Engineer: The target is an XRE family transcriptional regulator from Bacteroidales, possibly a single domain of it.

Target sequence: MTINERFGKIIRILYGGNKSAFASAIGVTPSVVDNITGKRQGNPSFEVIEKVSALAEVNIEWLITGKGEAFDFRSEEERRAQDIRRTSEVEIKLIEMLSTKDDTIRQQAEDIGRLKERINQLERRLEKTAGGANIEHTANAG

Starting nanobody: QVQLQESGGGLVQAGGSLRLSCAASGSDLSNYPMGWYRQAPGKQREFVAISGPGANLYAGSVKGRFTISRDNAKNTVYLQMNSLEPEDTAVYYCNVRLNGQNYWGQGTQVTVSA

Modelled complex:
């Protein structure tokens, strides 16, 4: 399913195929919607995708990637709980792999390598900000 | 321009039923999805149900217990709430989105006692 077809699915399910109503809901002209969902199959701009993200019932990850469900009705609390559970499942899987000698050694070497690269990146940033600025001053509220 | 007025909330015991209404004025909303959201104290507002021209959609926690419907001639959307549970206690809000803007009612309190 292309991104254009996913836009069409939102319009069919939530707006009964009414492109003008969908355009009004997200604050674009009907011609923008028709360019995406009509014969031209135009690529939606980032601005259009951002405006669709204001529709709380639409799963924006699904819209962009096609993965997951089209409509995400979970609360923010429920979404965060599921993300924590998925992270724990990955950790459990890594532990299972580490139960073998070669997987354990490989994982530790990979972890050490990632940490060393992170340290090098941070050290280079600190050298560039050698005037005493910390990372939060480098990021500077914005 | 668009104004939404919710009604029908109240106090009910667990297992009971309530019917919410949302009367809209200022525009013909027959081509726009109209929905119900709810917010319990200290929690974020969450989706409950939406009635669009194409389909009715429900949050998983209310599917099978709540039924959304609409009367386009009265420019009104309804939420029939059956088998109510204490966890359904919240302020219920009506919503429509048009012209790039969300329109919300003032909300109606639903309280479900054990």
């Amino acid at each position: 399913m292309t991104i254009n077809e996913r836009f069409g699915k939102i319009i069919r399910i939530l707006y009964g195929g009414n492109k003008s109503a969908f355009a009004s809901a997200i604050g674009v002209t009907p011609s923008v919607v028709d360019n995406i969902t009509g014969k031209r199959q135009g690529n939606p701009s980032f601005e259009v995708i951002e405006k669709v993200s204001a529709l709380a019932e639409v799963n924006i990850e699904w819209l962009i990637t096609g993965k997951g469900e089209a409509f995400d009705f979970r609360s923010e609390e429920e979404r965060r709980a599921q993300d924590i559970r998925r992270t724990s499942e990955v950790e459990i899987k890594l532990i299972e792999m580490l139960s073998t000698k070669d997987d354990t050694i490989r994982q530790q070497a990979e972890d050490i390598g990632r940490l060393k690269e992170r340290i090098n990146q941070l050290e280079r940033r600190l050298e560039k900000t050698a005037g005493g600025a910390n990372i939060e001053h480098t990021a500077n509220a914005g | 321009q668009v104004q939404l007025q919710e009604s029908g909330g109240g106090l009910v015991q667990a297992g009971g039923s309530l019917r919410l209404s949302c009367a809209a004025s200022g525009s013909d909303l027959s081509n726009y999805p109209m929905g119900w959201y709810r917010q319990a104290p200290g929690k974020q507002r969450e989706f409950v149900a939406i009635s669009g021209p194409g389909a009715n959609l429900y949050a998983g926690s209310v599917k099978g217990r709540f039924t959304i419907s609409r009367d386009n001639a009265k420019n009104t959307v309804y939420l029939q709430m059956n088998s109510l549970e204490p966890e359904d206690t919240a302020v219920y809000y009506c919503n429509v989105r048009l012209n790039g803007q969300n329109y919300w009612g003032q909300g109606t309190q639903v309280t479900v006692s054990a």

Analyst: All structures and binding effects here are model predictions, so experiments might show something different.

Engineer: With each chain numbered sequentially, the binder's CDR3 residue Arg97 lies against target Ala25, Ala54 and Leu55 and hydrogen-bonds to the Ala25 backbone. If R97K is the only change, does binding stay the same?

Analyst: Yes, predicted binding is about the same, so the starting nanobody remains the template, the best design so far. Lys97 keeps only the Leu55 contact but forms a salt bridge with target Glu57, which binder Ile50 now also meets. These gains may offset the losses.

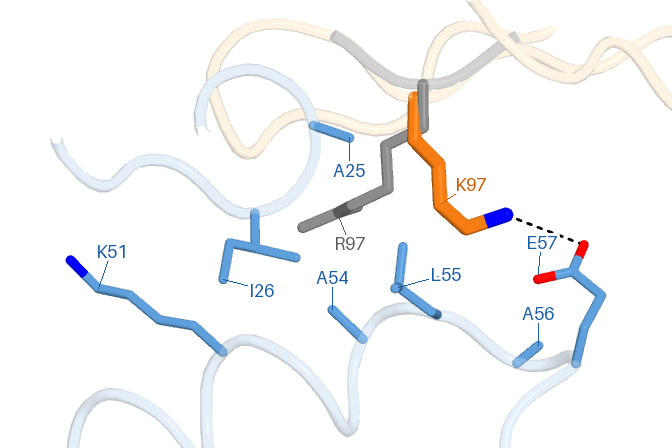
R97K near target Ala25, Leu55 and Glu57, with the old side chain gray, the new one orange and target residues blue. Throughout, dashed lines are the polar contacts of just the one model drawn; only those that persist from model to model count as bonds in the text.

Engineer: How does N31A+L57F affect recognition? Asn31 in CDR1 grazes target Tyr15, Asn18 and Ala21, while Leu57 in CDR2 rests on target Ile13, Phe71 and Phe73.

Analyst: Predicted recognition improves, and this becomes the template. Phe57 trades target Phe71 for Leu14, and Ala31 stays peripheral. Binder Ala55 loses its backbone hydrogen bond to Ile13, and Arg97 leaves Leu55. An aromatic ring may suit this hydrophobic patch, but neither substitution is tested alone.

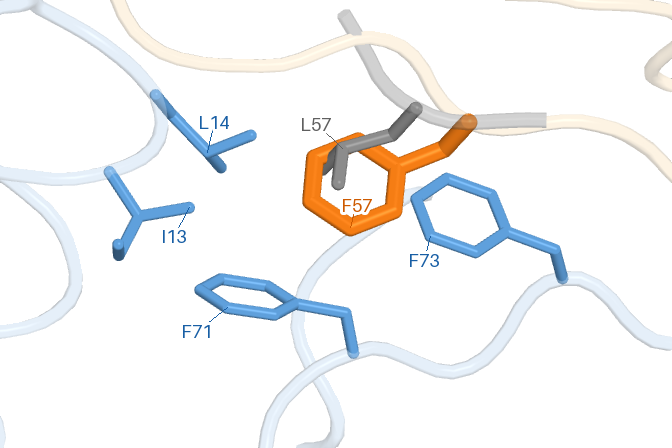
L57F beside target Ile13, Leu14, Phe71 and Phe73.

Engineer: Does P33Q+F57S improve recognition? Pro33 in CDR1 sits against target Leu14 and Tyr15, and Phe57 against Ile13, Leu14 and Phe73.

Analyst: No, modelled recognition worsens, and the binder docks differently. Gln33 contacts target Ile13 and Phe73 and hydrogen-bonds to the Ile13 backbone, while Ser57 retains only Phe73. Polar side chains probably cover this greasy surface less well.

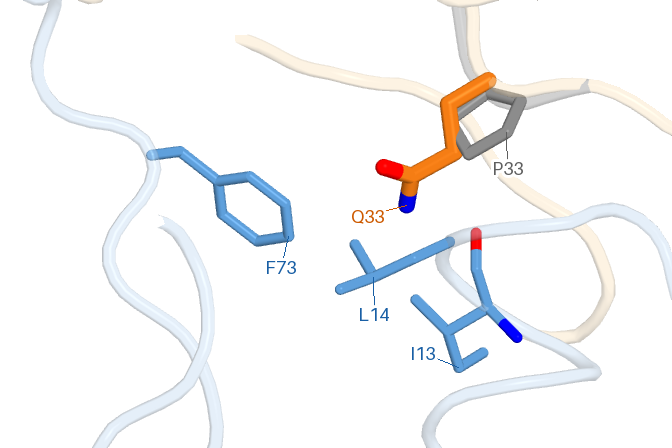
P33Q with target Ile13, Leu14 and Phe73, the old binder overlaid on the new pose.

Engineer: Tyr32 in CDR1 leans on target Ala21 and Ser24 and hydrogen-bonds to Ser24. Would binding be unchanged with Y32H alone?

Analyst: No, it is predicted to decrease. His32 keeps Ala21 but loses Ser24, although binder Arg97 regains target Leu55. The smaller ring probably cannot span the same stretch of helix.

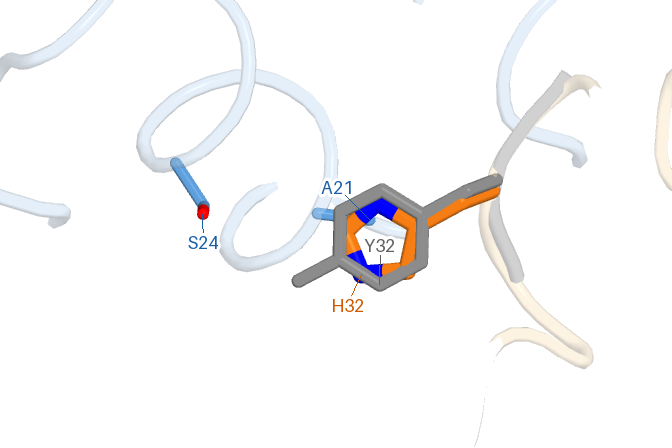
Y32H beside target Ala21 and Ser24.

Engineer: I wonder what G54Y does to recognition. Gly54 in CDR2 only brushes target Arg12, Ile13 and Gly16.

Analyst: Predicted recognition suffers greatly. Tyr54 settles against target Gly16, which does not explain the drop. Glycine allows backbone angles that other residues disfavor, and this loop may need them.

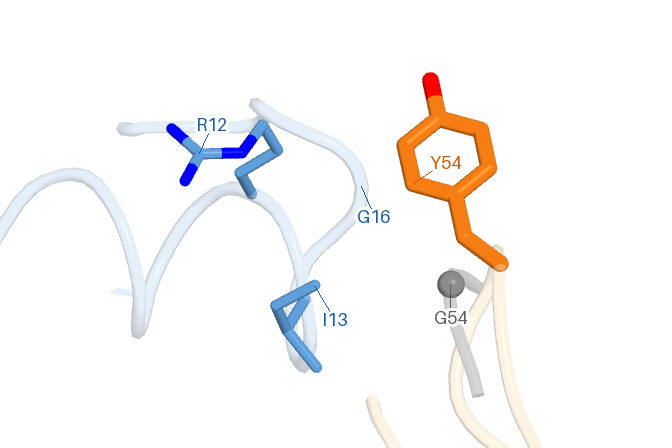
G54Y near target Arg12, Ile13 and Gly16.

Engineer: Does A31G give better recognition? Binder Ala31 has only glancing contact with target Tyr15, Asn18 and Ala21.

Analyst: No, computed recognition is far worse. Gly31 still skims Tyr15 and Ala21, and binder Arg97 regains target Leu55. Such small contact changes do not account for the result; glycine may make CDR1 too flexible.

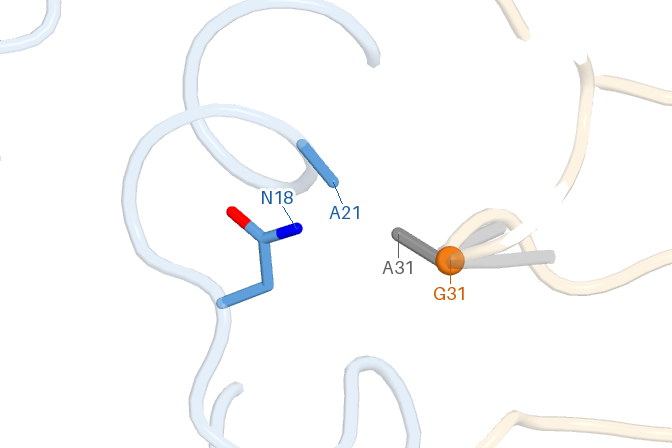
A31G near target Asn18 and Ala21.

Engineer: In the template's CDR3, Arg97 contacts target Ala25 and bonds to its backbone, while Leu98 grazes Ser24 and Ala25. Would R97I+L98K leave binding as it is?

Analyst: No, expected binding decreases. Ile97 touches target Leu55 instead of Ala25, Lys98 stays marginal, and binder Asn99 loses a backbone hydrogen bond to Ser24. Isoleucine's side chain cannot replace arginine's hydrogen bond, but either substitution could be responsible.

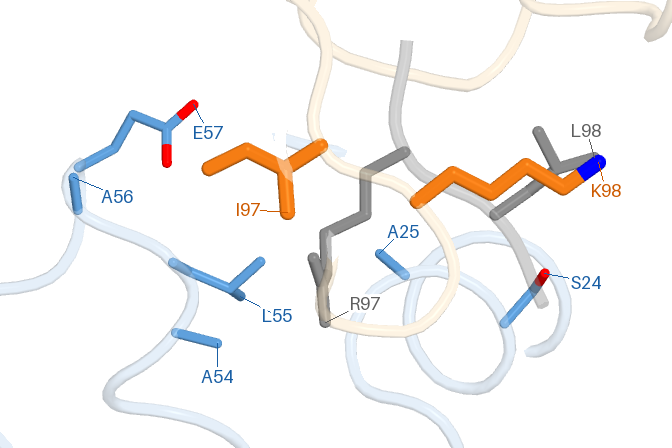
R97I+L98K with target Ser24, Ala25, Ala54 and Leu55.

Engineer: What is the effect of R97Y, replacing that same arginine and its contact with target Ala25?

Analyst: Predicted recognition improves, making this the template. Tyr97 nestles among target Ala25, Ile26, Lys51, Ala54 and Leu55 and hydrogen-bonds to the Lys51 backbone. Binder Asn99 and Gly100 give up some bonding to Ser24, while Asn99 gains a backbone bond to Ala25. Binder Tyr32 also reaches Ala25, and Phe47 reaches target Glu57. The new ring seems to bridge neighboring helices, offering a broad nonpolar face with a polar tip.

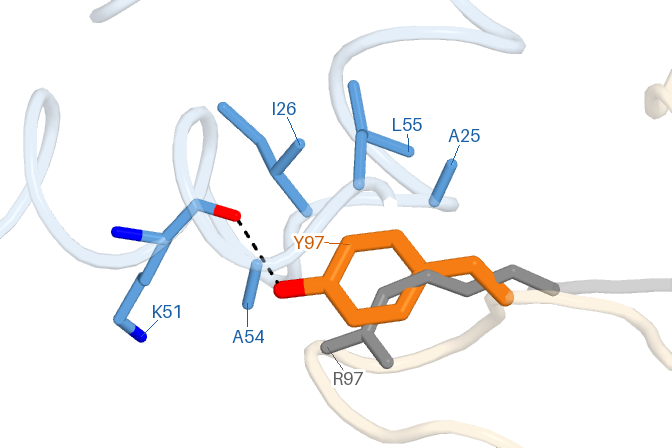
R97Y among target Ala25, Ile26, Lys51, Ala54 and Leu55.

Engineer: Does Y32T+L98Y+G100I improve recognition? Tyr32 now covers target Ala21, Ser24 and Ala25, Leu98 skims Ser24 and Ala25, and Gly100 in CDR3 shares a backbone hydrogen bond with Ala25.

Analyst: No, modelled recognition falls sharply. Ile100 keeps that bond and adds target Ile26, but Thr32 has no stable contact and Tyr98 hardly reaches Ala25. Binder Asn99 loses its backbone bond to Ser24, and Phe47 leaves Glu57. Losing the Tyr32 ring plausibly contributes, given Y32H.

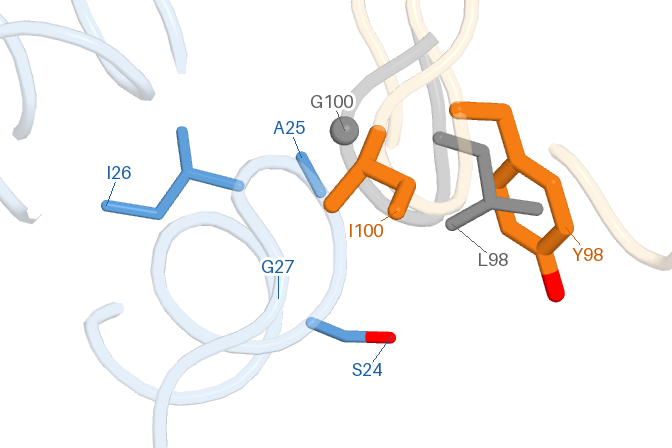
L98Y+G100I near target Ser24, Ala25, Ile26 and Gly27.

Engineer: Would binding hold steady with Y32N+G100I+N102V? Tyr32 and Gly100 start with those same contacts, and Asn102 in CDR3 lightly touches target Ala54.

Analyst: No, predicted binding is far weaker. The binder cannot be placed reliably, so there are no new contacts to interpret. Removing Tyr32 is again a suspect, though its effect is not isolated.

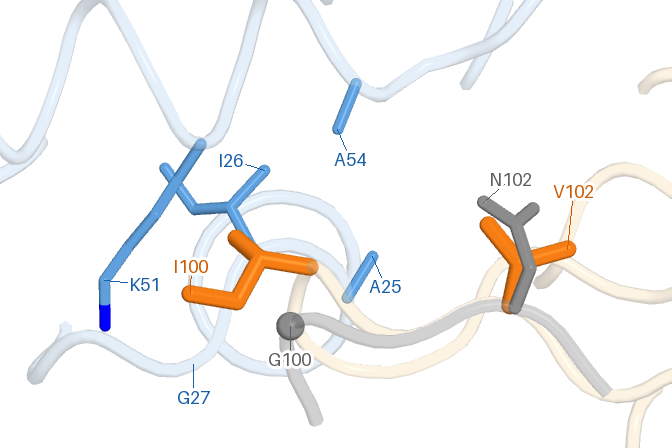
G100I+N102V near target Ala25, Ile26 and Ala54, with the variant overlaid on the template's pose.

Engineer: How does recognition respond to P53L+Y97L+L98I? Pro53 in CDR2 rests on target Tyr15, Tyr97 bridges the Ala25 and Lys51 helices, and Leu98 brushes Ser24 and Ala25.

Analyst: It is predicted to suffer badly. Leu53 contacts target Leu14 and Tyr15, new backbone bonds join it to Leu14 and binder Gly54 to Ile13, and Ile98 stays peripheral. Leu97 keeps the nonpolar neighbors but loses Lys51 and its hydrogen bond. That loss, or the loss of proline's rigidity, may outweigh the added contacts.

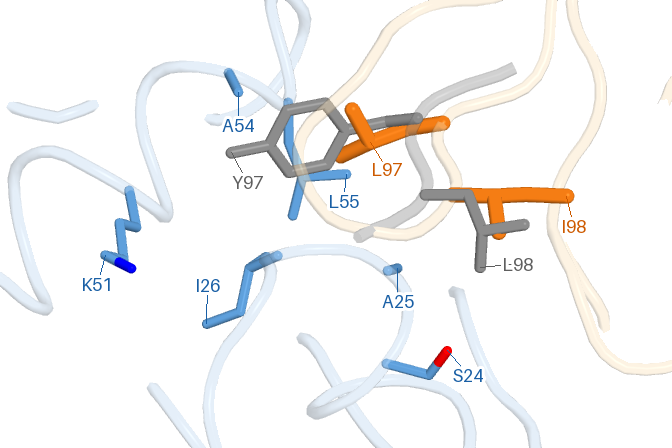
Y97L+L98I with target Ser24, Ala25, Lys51 and Leu55.

Engineer: Does I50T+G52V+Y58F, all in CDR2, confer better recognition? Ile50 has no lasting target contact, Gly52 just reaches target Leu14, and Tyr58 grazes target Phe73.

Analyst: Yes, computed recognition improves, and all three substitutions enter the template. Val52 sits against Leu14, Thr50 brushes target Glu57, and Phe58 makes no stable contact. Glu57 loses its hydrogen bond with binder Tyr37 and its contact with Phe47. Valine may fill a hydrophobic gap, but the credit belongs to the set.

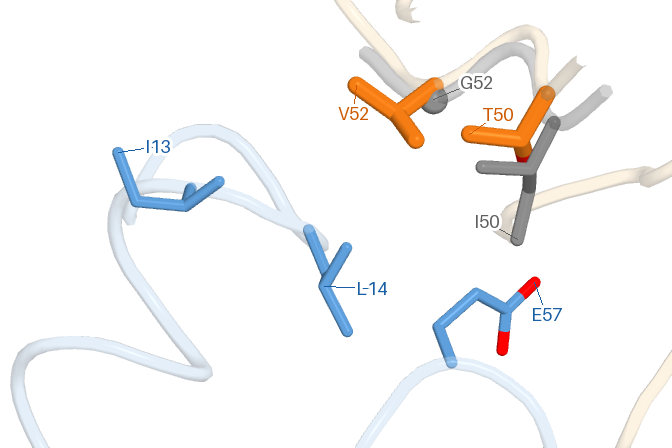
I50T+G52V near target Ile13, Leu14 and Glu57.

Engineer: Binder Leu98 still only skims target Ser24 and Ala25. If L98W is the sole difference from the template, is binding the same?

Analyst: No, modelled binding decreases. Trp98 is just as peripheral, but binder Tyr32 loses its Ala21 contact and its hydrogen bond to Ser24. The bulky ring may disturb how CDR1 sits.

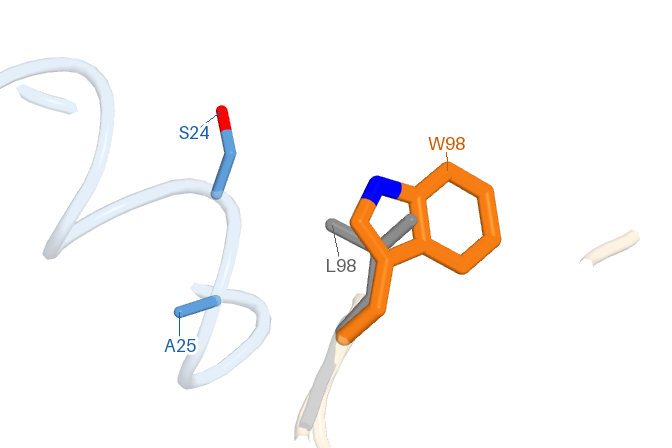
L98W beside target Ser24 and Ala25.

Engineer: I wonder how P53Y+Y97N affects recognition. Pro53 lies on target Tyr15, and Tyr97 occupies the site around target Ala25 and Leu55, bonded to the Lys51 backbone.

Analyst: Predicted recognition suffers, and the pose changes. Tyr53 meets target Arg12, while Asn97 hydrogen-bonds to target Glu57. Asparagine is probably too small and polar to stand in for tyrosine, though the proline substitution may also matter.

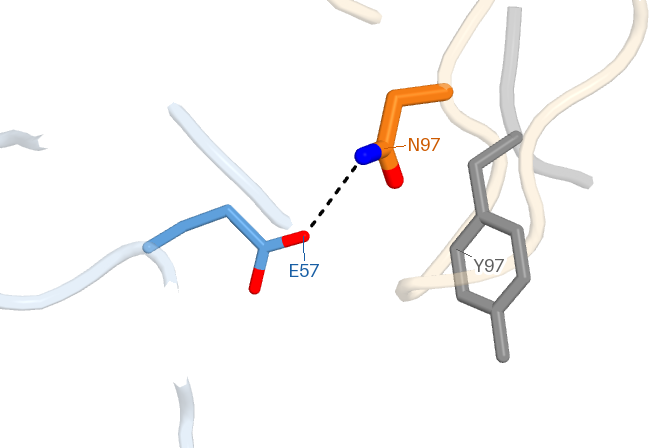
Y97N with target Glu57, the old binder overlaid on the new pose.

Engineer: Is recognition better with P33W+F57W? Pro33 contacts target Leu14 and Tyr15, and Phe57 now rests on Ile13.

Analyst: No, it is predicted to be much worse. No dependable pose emerges, so contacts cannot explain it. The tryptophans may be too large to share this patch.

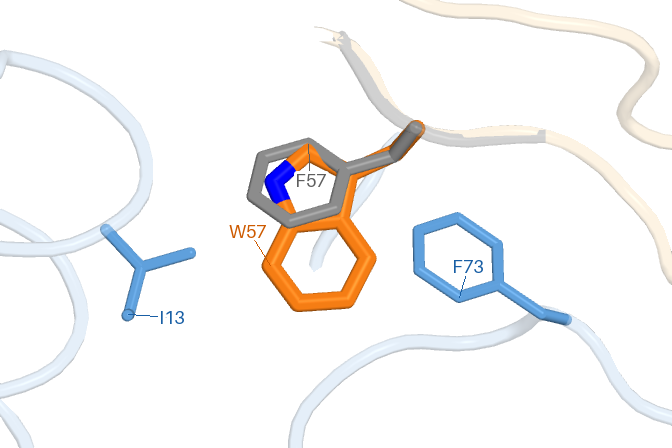
F57W near target Ile13 and Phe73, with the variant overlaid on the template's pose.

Engineer: Would Y32I+P53N leave binding unchanged? Tyr32 lies along target Ala21, Ser24 and Ala25, bonded to Ser24, and Pro53 meets Tyr15.

Analyst: No, expected binding drops steeply. The binder shifts to another pose, where Ile32 merely grazes target Gly16 and Asn53 grazes Arg12. Removing both rings probably takes away support for the original arrangement.

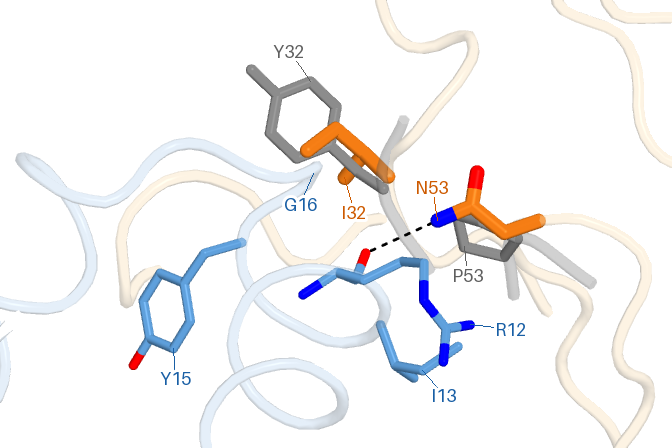
Y32I+P53N with target Arg12, Tyr15 and Gly16, the old binder overlaid on the new pose.

Engineer: What does N99L do to recognition? Asn99 in CDR3 pairs its backbone with those of target Ser24 and Ala25.

Analyst: Modelled recognition suffers severely. The binder sits differently, with Leu99 only brushing target Tyr15, Asn18 and Ala21. Leucine has the same backbone groups, so asparagine's side chain may favor the loop shape that presents them.

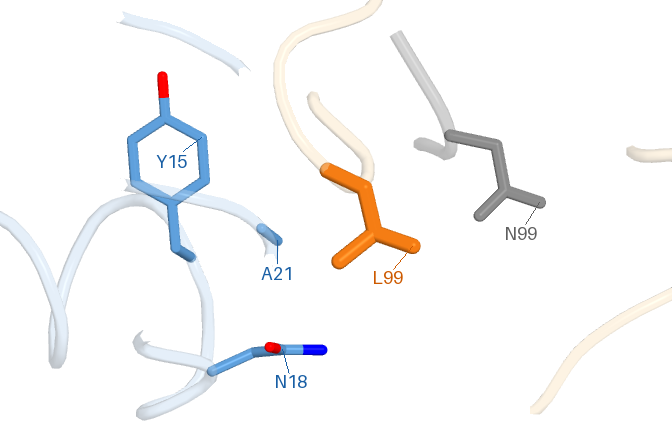
N99L with target Tyr15, Asn18 and Ala21, the old binder overlaid on the new pose.

Engineer: Does L98Q improve recognition? The binder's leucine makes only light contact with target Ser24 and Ala25.

Analyst: No, predicted recognition worsens. Gln98 touches the same residues just as lightly, so the contacts offer no explanation. Since tryptophan also fares worse here, leucine's size and hydrophobicity may help support the binder's own loops.

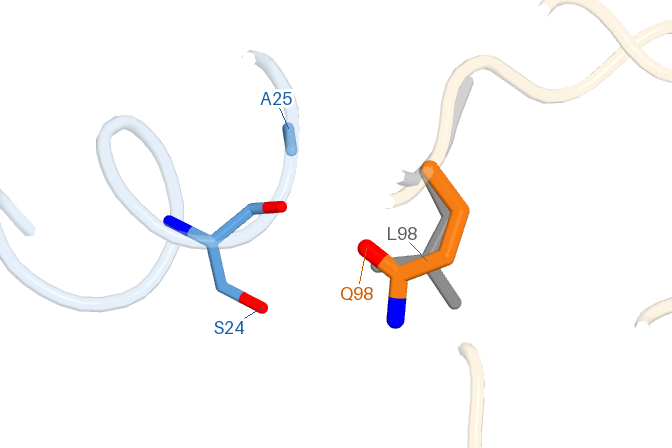
L98Q beside target Ser24 and Ala25.

Engineer: Which design is best overall?

Analyst: The one carrying N31A+I50T+G52V+L57F+Y58F+R97Y. It is predicted to bind far better than the starting nanobody, and its interface is modelled with confidence.

Final sequence: QVQLQESGGGLVQAGGSLRLSCAASGSDLSAYPMGWYRQAPGKQREFVATSVPGANFFAGSVKGRFTISRDNAKNTVYLQMNSLEPEDTAVYYCNVYLNGQNYWGQGTQVTVSA

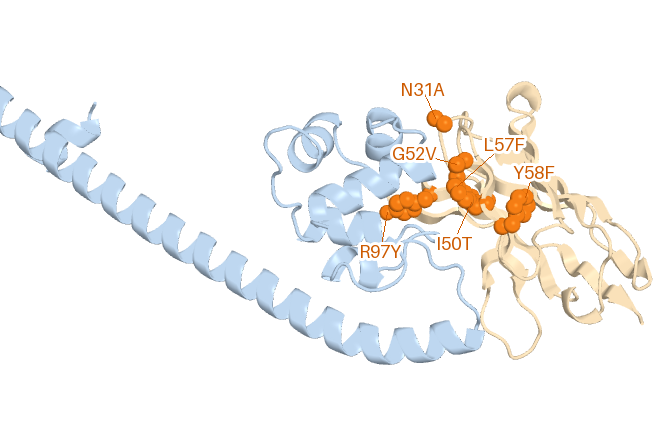
The final complex, with the target pale blue, the binder pale orange and side chains that differ from the start as orange spheres.

Engineer: What does this target want from a binder?

Analyst: The predictions favor tyrosine at binder position 97, lying between target Ala25, Ile26, Ala54 and Leu55 and bonding to the Lys51 backbone. It is the only gain traced to a single substitution. They also favor Tyr32 along target Ala21, Ser24 and Ala25, with binder Asn99 and Gly100 offering backbone hydrogen bonds to the end of that helix.

Over target Ile13, Leu14 and Tyr15, the preferred surface is nonpolar: binder Pro33, Val52, Pro53 and Phe57, with framework Phe47 against target Phe73. The evidence for those loop residues comes from combined substitutions, so their individual shares are uncertain.

The predictions argue against making positions 33 and 57 both polar or both tryptophan, and against shrinking Tyr32 or Tyr97 or putting leucine at 99. They also favor keeping Ala31, Gly54 and Leu98, which hardly meet the target but may hold the loops in shape.